Biochemist: The target is stage II sporulation protein E from Actinomycetes, and the binder is a 91-residue minibinder.

Target: MTGAGPGQLLSWLNIVAHHLTGAVTATAVCALYDPDRRVLRWARAGHLPPVVVRGAEASPLPLVKGLLLGAVPEAVYEEAEVQFAPDDTLLMYTDGLIERRDRSVEESLTHLLTTARSAPKTLDQQLDRLLTYSRSDTDDDTCIVGIRVA

Starting binder: MRRRRRREYRVGGLRVRIDEDEDPDLPALVALHPPPKPVEIEINVSRLRPGADEIVIRSRRGGLRIRIVPDPDSDRPRAEIEELPEIPPPQ

Predicted starting complex, target first:
Amino acid sequence: MTGAGPGQLLSWLNIVAHHLTGAVTATAVCALYDPDRRVLRWARAGHLPPVVVRGAEASPLPLVKGLLLGAVPEAVYEEAEVQFAPDDTLLMYTDGLIERRDRSVEESLTHLLTTARSAPKTLDQQLDRLLTYSRSDTDDDTCIVGIRVA
Amino acid sequence: MRRRRRREYRVGGLRVRIDEDEDPDLPALVALHPPPKPVEIEINVSRLRPGADEIVIRSRRGGLRIRIVPDPDSDRPRAEIEELPEIPPPQ
């Protein structure tokens, strides 16, 4: 509703997940984008932060607090804002892109960032490269969402 | 019209929902992991404007490209969705 942000939405989802029969845990990233201001408000639950690509730079968004959904009913989901410039790319990804048996999460994220700093002209080309060079263990759960800001 | 403009797709093992309803502050992405499968993605594009902003959802099994374009039959823009082909597996 008006005024509900990504953090409050994740808080609601956390309560729902905690009370479901069979007690399910899950990861999530929730974001709201204001195209007039080019500002993203975002929060996470147990998931690694999105990545911003700007020119030849790629970096994850700051690590804000947010526990796995369903684990702790009173968990707090911290919101953050990030200001975009034209031609910035936001990358969000499923855990399958990062989780590998032969690498740590830190090594996989470093590889992702290094690949993202190669700047193909189109968003499609950039995402295809990231998927090709990620060498993930499973293709079914591996997905990238890219948003190119104009 | 009161009918929601919502489309659902499968991209590999992922369920993707694109929502065009005029609704404030819906989340751009919700991914659930681990089970149940499939992983679900929901994107609401109702506040986006026609222009160069571009959204791509990509996996090796396919993908979607979403652009916001003017709708000649409405005073609201519409989402133009193109399905993308599989990326061949590496050797």

What is the site like?

Structural biologist: A binder strand pairs with the target's I144 to R148 strand, beside a target helix bearing L123, D124, L127, D128 and L131 and an acidic loop around D140. Every structure and outcome here is a computed prediction, not a measurement. Each mutant is compared with the parent sequence, the best design so far.

Biochemist: Does R58→Y weaken or strengthen the association?

Structural biologist: It is predicted to weaken it. Tyrosine keeps the backbone hydrogen bond to target I144 but loses the salt bridge to D128 and the packing against L131. Binder I87 also leaves that helix. Arginine's reach and charge probably both matter.

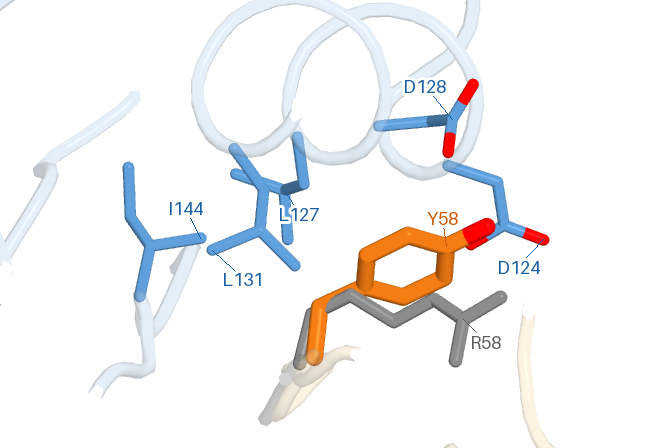
R58→Y, with the old side chain gray, the new one orange, and target residues including D128 and L131 blue. Throughout, dashed lines are the polar contacts of just the one model drawn; the description keeps to bonds found in a majority of the models.

Biochemist: How would you classify binding for G12→K + R60→G + I87→L?

Structural biologist: About unchanged, in the prediction. Position 60 trades its contacts with target L131 and D139 for a backbone bond to T142. Binder L87 packs as isoleucine does, and K12 finds no steady partner. The salt bridge to target D139 seems dispensable in this combination.

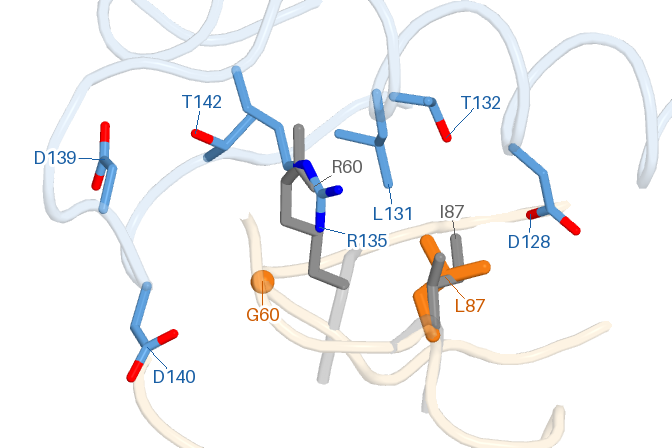
R60→G + I87→L near target D128, L131, D139 and T142.

Biochemist: Would R49→N + E54→D + V56→P hurt the binder's grip?

Structural biologist: Yes, predicted binding falls sharply, and the binder cannot be placed reliably. In the parent, E54 and V56 pair with the backbone of target R148 and G146, while R49 bridges to target D36. Proline lacks an amide hydrogen and plausibly disrupts the strand pairing, though its effect is not isolated.

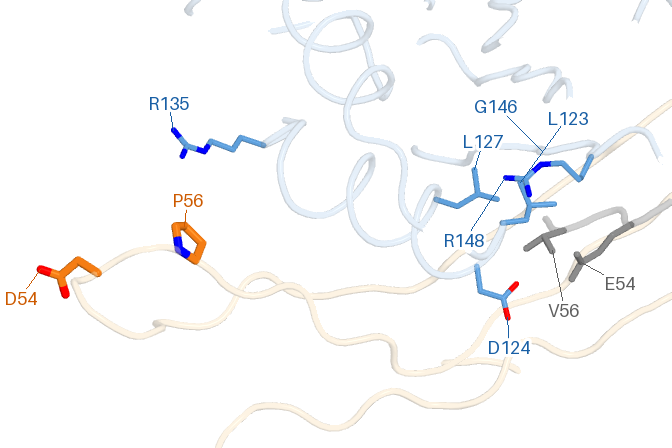
V56→P + E54→D laid onto the parent's pose, near target L123, L127, G146 and R148.

Biochemist: Can I order A31→S + L32→I + R60→T without worrying about losing binding?

Structural biologist: No, binding is expected to drop. Threonine rests against target R135 in place of arginine's contacts with L131 and D139, while binder S31 and I32 only graze the target. Since glycine at 60 is tolerated in another combination, losing arginine is not a sufficient explanation.

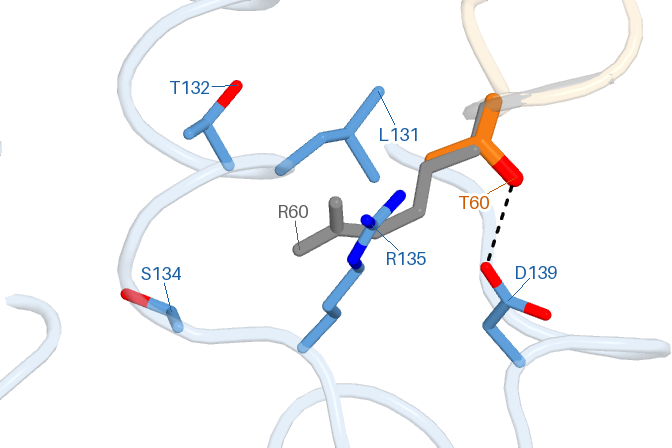
R60→T near target L131, R135 and D139.

Biochemist: Does L14→E + V39→T strengthen or weaken the association?

Structural biologist: Neither, as modelled. Position 14 stays against target C143 and exchanges D141 for T94. Position 39 loses only marginal contacts, and binder I41 picks up target V145.

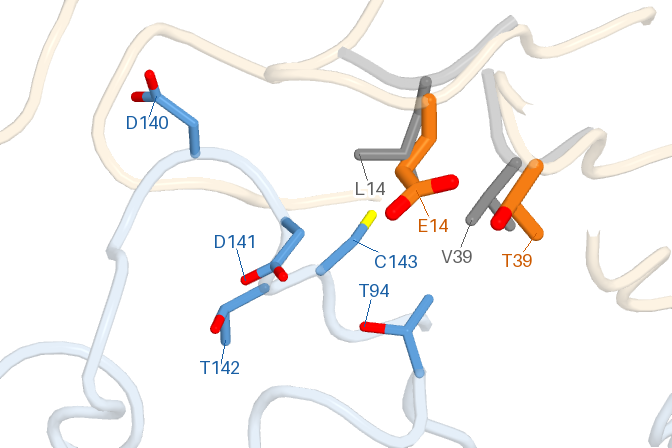
L14→E + V39→T near target T94, D141 and C143.

Biochemist: Is binding increased, decreased or unchanged with L14→V + H33→K + L48→F?

Structural biologist: Increased, by prediction, so this becomes the parent sequence. Lysine keeps the backbone bond to target T27 and adds a salt bridge to D141. Phenylalanine packs against target Y33 and I147 instead of P35, while valine preserves leucine's contacts. Both the charge pairing and the aromatic packing could help, but their contributions cannot be separated.

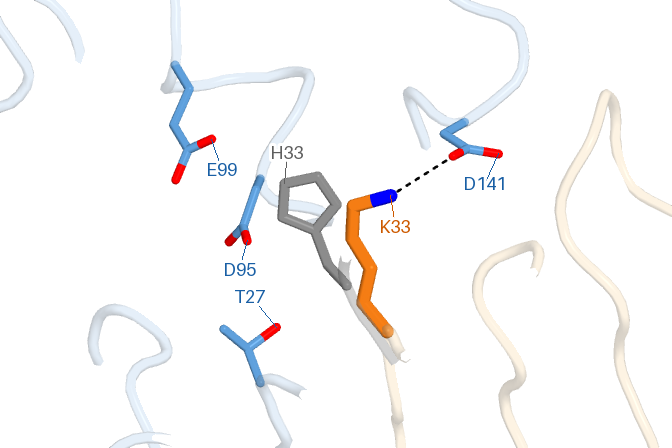
H33→K near target T27, D95 and D141.

Biochemist: Would L29→A + F48→Y + R58→W hurt the grip?

Structural biologist: Yes, modelled binding is far weaker. Position 29 loses its packing on target M92 and its backbone bond to A31, and binder A28 and K33 lose their backbone bonds too. Tyrosine shifts from target I147 to P35, and tryptophan forfeits the salt bridge to D128. Any of these could contribute.

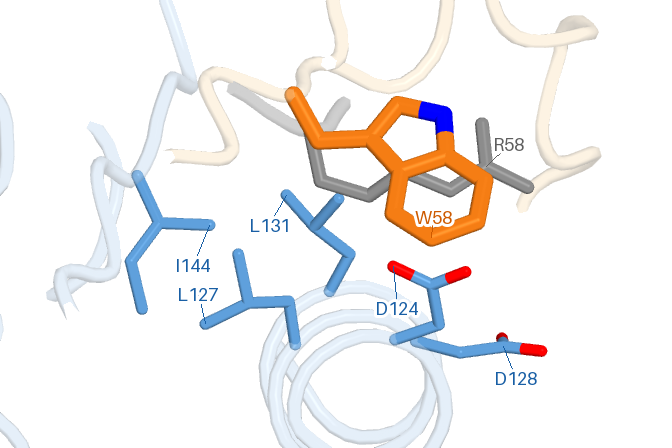
R58→W near target D124, D128 and L131.

Biochemist: Can I order R49→K and count on keeping binding?

Structural biologist: No, predicted binding drops. Lysine keeps the contacts with target P35 and stays near the like-charged R38, but loses the hydrogen bond to A150's backbone. Arginine's branched tip may span partners that a single amine cannot.

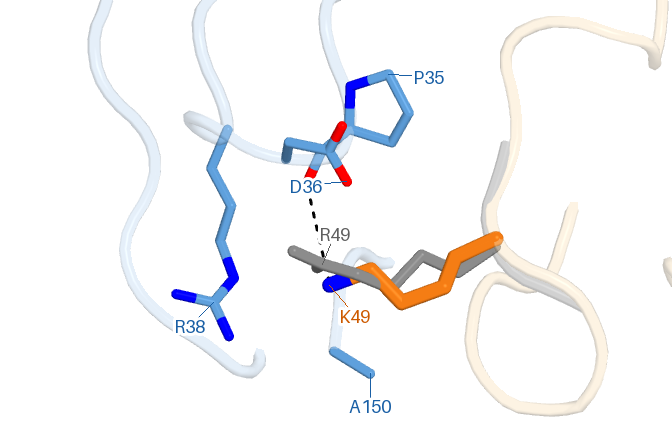
R49→K near target P35, R38 and A150.

Biochemist: Does L29→F weaken or strengthen the association?

Structural biologist: It strengthens the predicted association and is carried forward. The backbone bond to target A31 remains, and packing extends from M92 to V29 and V145. The larger ring probably fills this hydrophobic patch better, outweighing the loss of binder R49's bond to target A150.

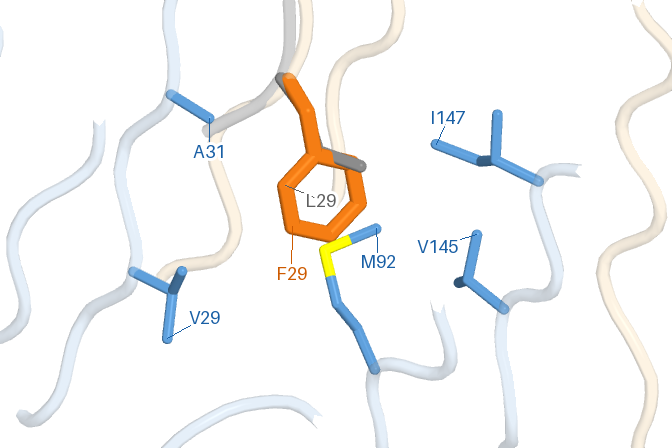
L29→F near target V29, M92 and V145.

Biochemist: How do you classify R49→Q + I57→E?

Structural biologist: Computed binding is decreased. Glutamine touches target P35 but lacks arginine's hydrogen bond to it. Glutamate still lies against target V145, putting a charge on a nonpolar surface. Either change could be responsible.

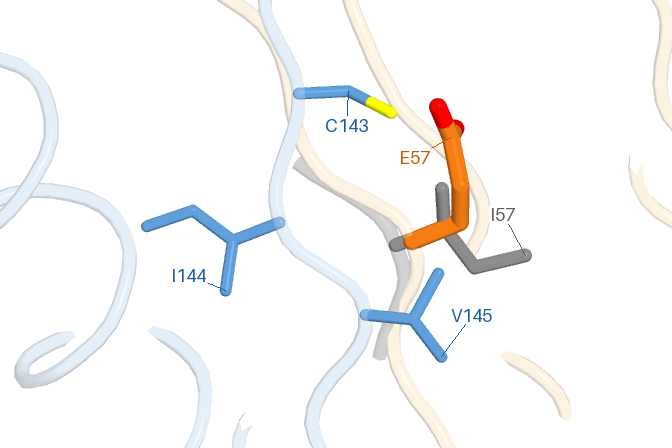
I57→E near target C143, I144 and V145.

Biochemist: Would A28→L + E54→D + S59→K loosen the binder's hold?

Structural biologist: Yes, greatly, in the prediction. Positions 28 and 54 keep their backbone bonds, and lysine reaches target D139, D140 and C143, where serine makes little contact. However, binder G13 and F29 lose their backbone bonds, and V14 leaves target D141. Accommodating the new side chains may disturb the existing pairing.

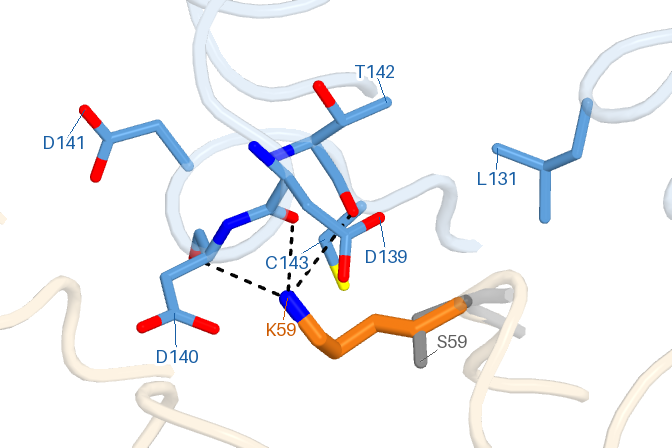
S59→K near target D139, D140 and C143.

Biochemist: Could I order S59→T without sacrificing binding?

Structural biologist: Yes, binding is expected to hold steady. Threonine adds packing against target C143, and binder K33 gains a salt bridge to target D95. These extra contacts bring no clear benefit, so the parent sequence stays.

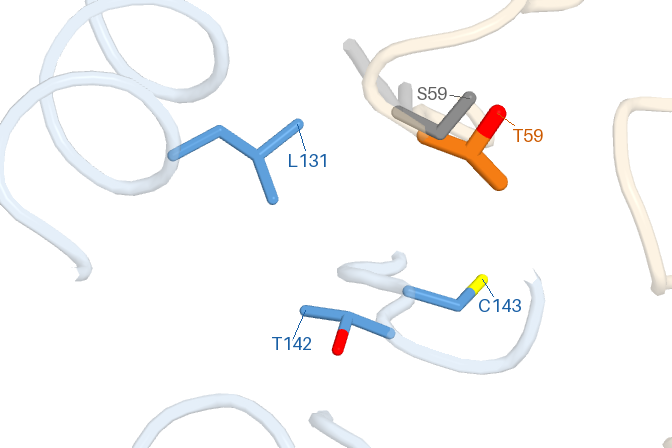
S59→T near target L131, T142 and C143.

Biochemist: Is the association weaker or stronger with I43→V?

Structural biologist: Neither, by prediction. Isoleucine only brushes target V145, so there is probably little to lose when the shorter valine falls out of contact.

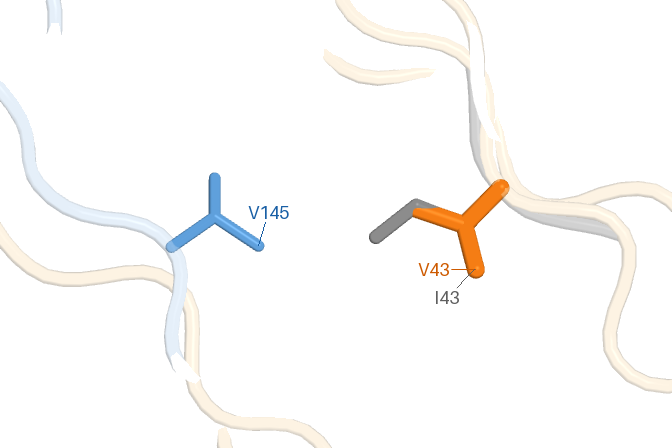
I43→V beside target V145.

Biochemist: Does D53→L leave binding increased, decreased or unchanged?

Structural biologist: Decreased, as modelled. Aspartate hydrogen-bonds to the backbone of target A150, which leucine's side chain cannot do, and leucine merely skims the nearby surface. Farther away, binder A28 loses its pairing with target A31. The polar contact may help seat the binder.

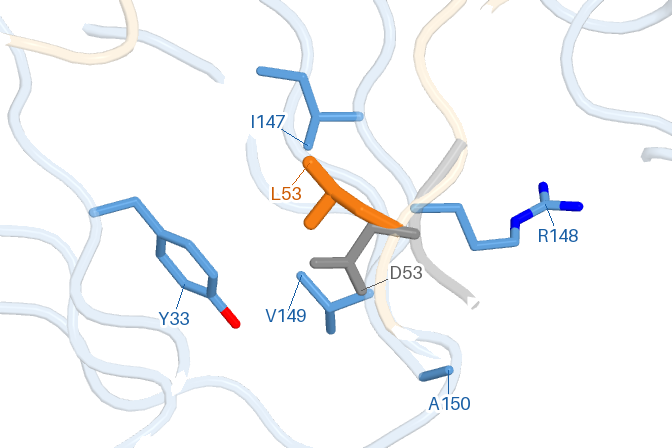
D53→L near target Y33, I147 and A150.

Biochemist: Would R65→E + L84→D + I87→A hurt the grip?

Structural biologist: Yes, a large loss is predicted. At position 65, a salt bridge to target D124 becomes a meeting of like charges. Alanine loses isoleucine's packing on target D128 and L131, while position 84 has no steady contact either way. Repulsion and lost packing along the helix probably combine.

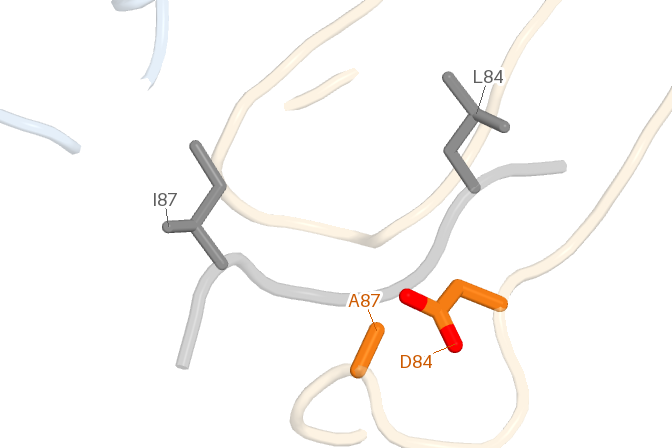
I87→A + L84→D, with the parent binder laid onto the mutant's pose and no target residue close enough to draw.

Biochemist: Can I order P24→A + F48→L without risking binding?

Structural biologist: No, expected binding is lower. Leucine returns to target P35, giving up Y33 and I147, and alanine loses proline's faint touch on target L32. This fits a useful role for the ring at 48, although removing the proline may also matter.

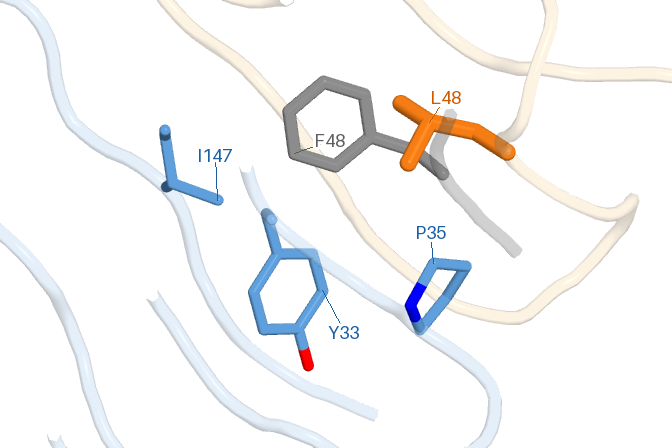
F48→L near target Y33, P35 and I147.

Biochemist: Does A31→M + G51→D weaken or strengthen the association?

Structural biologist: It is predicted to strengthen it, and both substitutions are kept. Methionine retains the backbone bond to target V29 and adds packing against H47, M92, Y93 and T94. Position 51 has no steady contact before or after, so methionine is the likelier cause, though no mutant separates them.

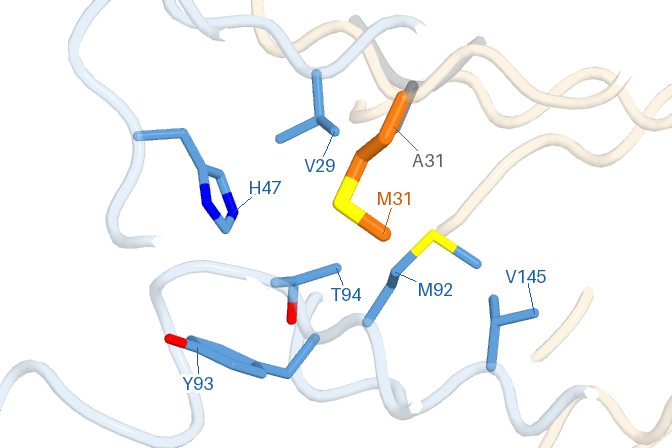
A31→M near target V29, H47, M92, Y93 and T94.

Biochemist: Which design is best overall?

Structural biologist: The one carrying L14→V + L29→F + A31→M + H33→K + L48→F + G51→D. Its predicted binding is far better than the starting binder's, and its interface is modelled with confidence.

Final binder: MRRRRRREYRVGGVRVRIDEDEDPDLPAFVMLKPPPKPVEIEINVSRFRPDADEIVIRSRRGGLRIRIVPDPDSDRPRAEIEELPEIPPPQ

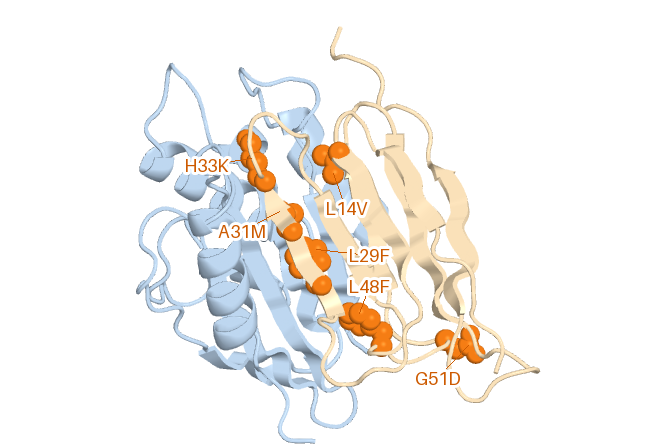
The final complex, with the target pale blue, the binder pale orange, and side chains that differ from the start as orange spheres.

Biochemist: What does this target want from a binder?

Structural biologist: The predictions favor two stretches of backbone pairing: binder 54, 56 and 58 with target R148, G146 and I144, and binder 28, 29, 31 and 33 with target A31, V29 and T27. Around these, they favor large hydrophobic side chains on the binder: most clearly F29 against target V29, M92 and V145, and probably M31 and F48.

They also favor positive charges facing the target's aspartates, with binder R58 at D128 and, less certainly, R65 at D124 and K33 at D141. Binder R49 and D53 supply hydrogen bonds to target loops, while positions 14 and 43 tolerate some change.

The predictions argue against aromatics at binder 58, lysine at 49 and leucine at 53. From combined substitutions only, they also caution against proline at 56, glutamate at 57 or 65, lysine at 59, and alanine at 29 or 87.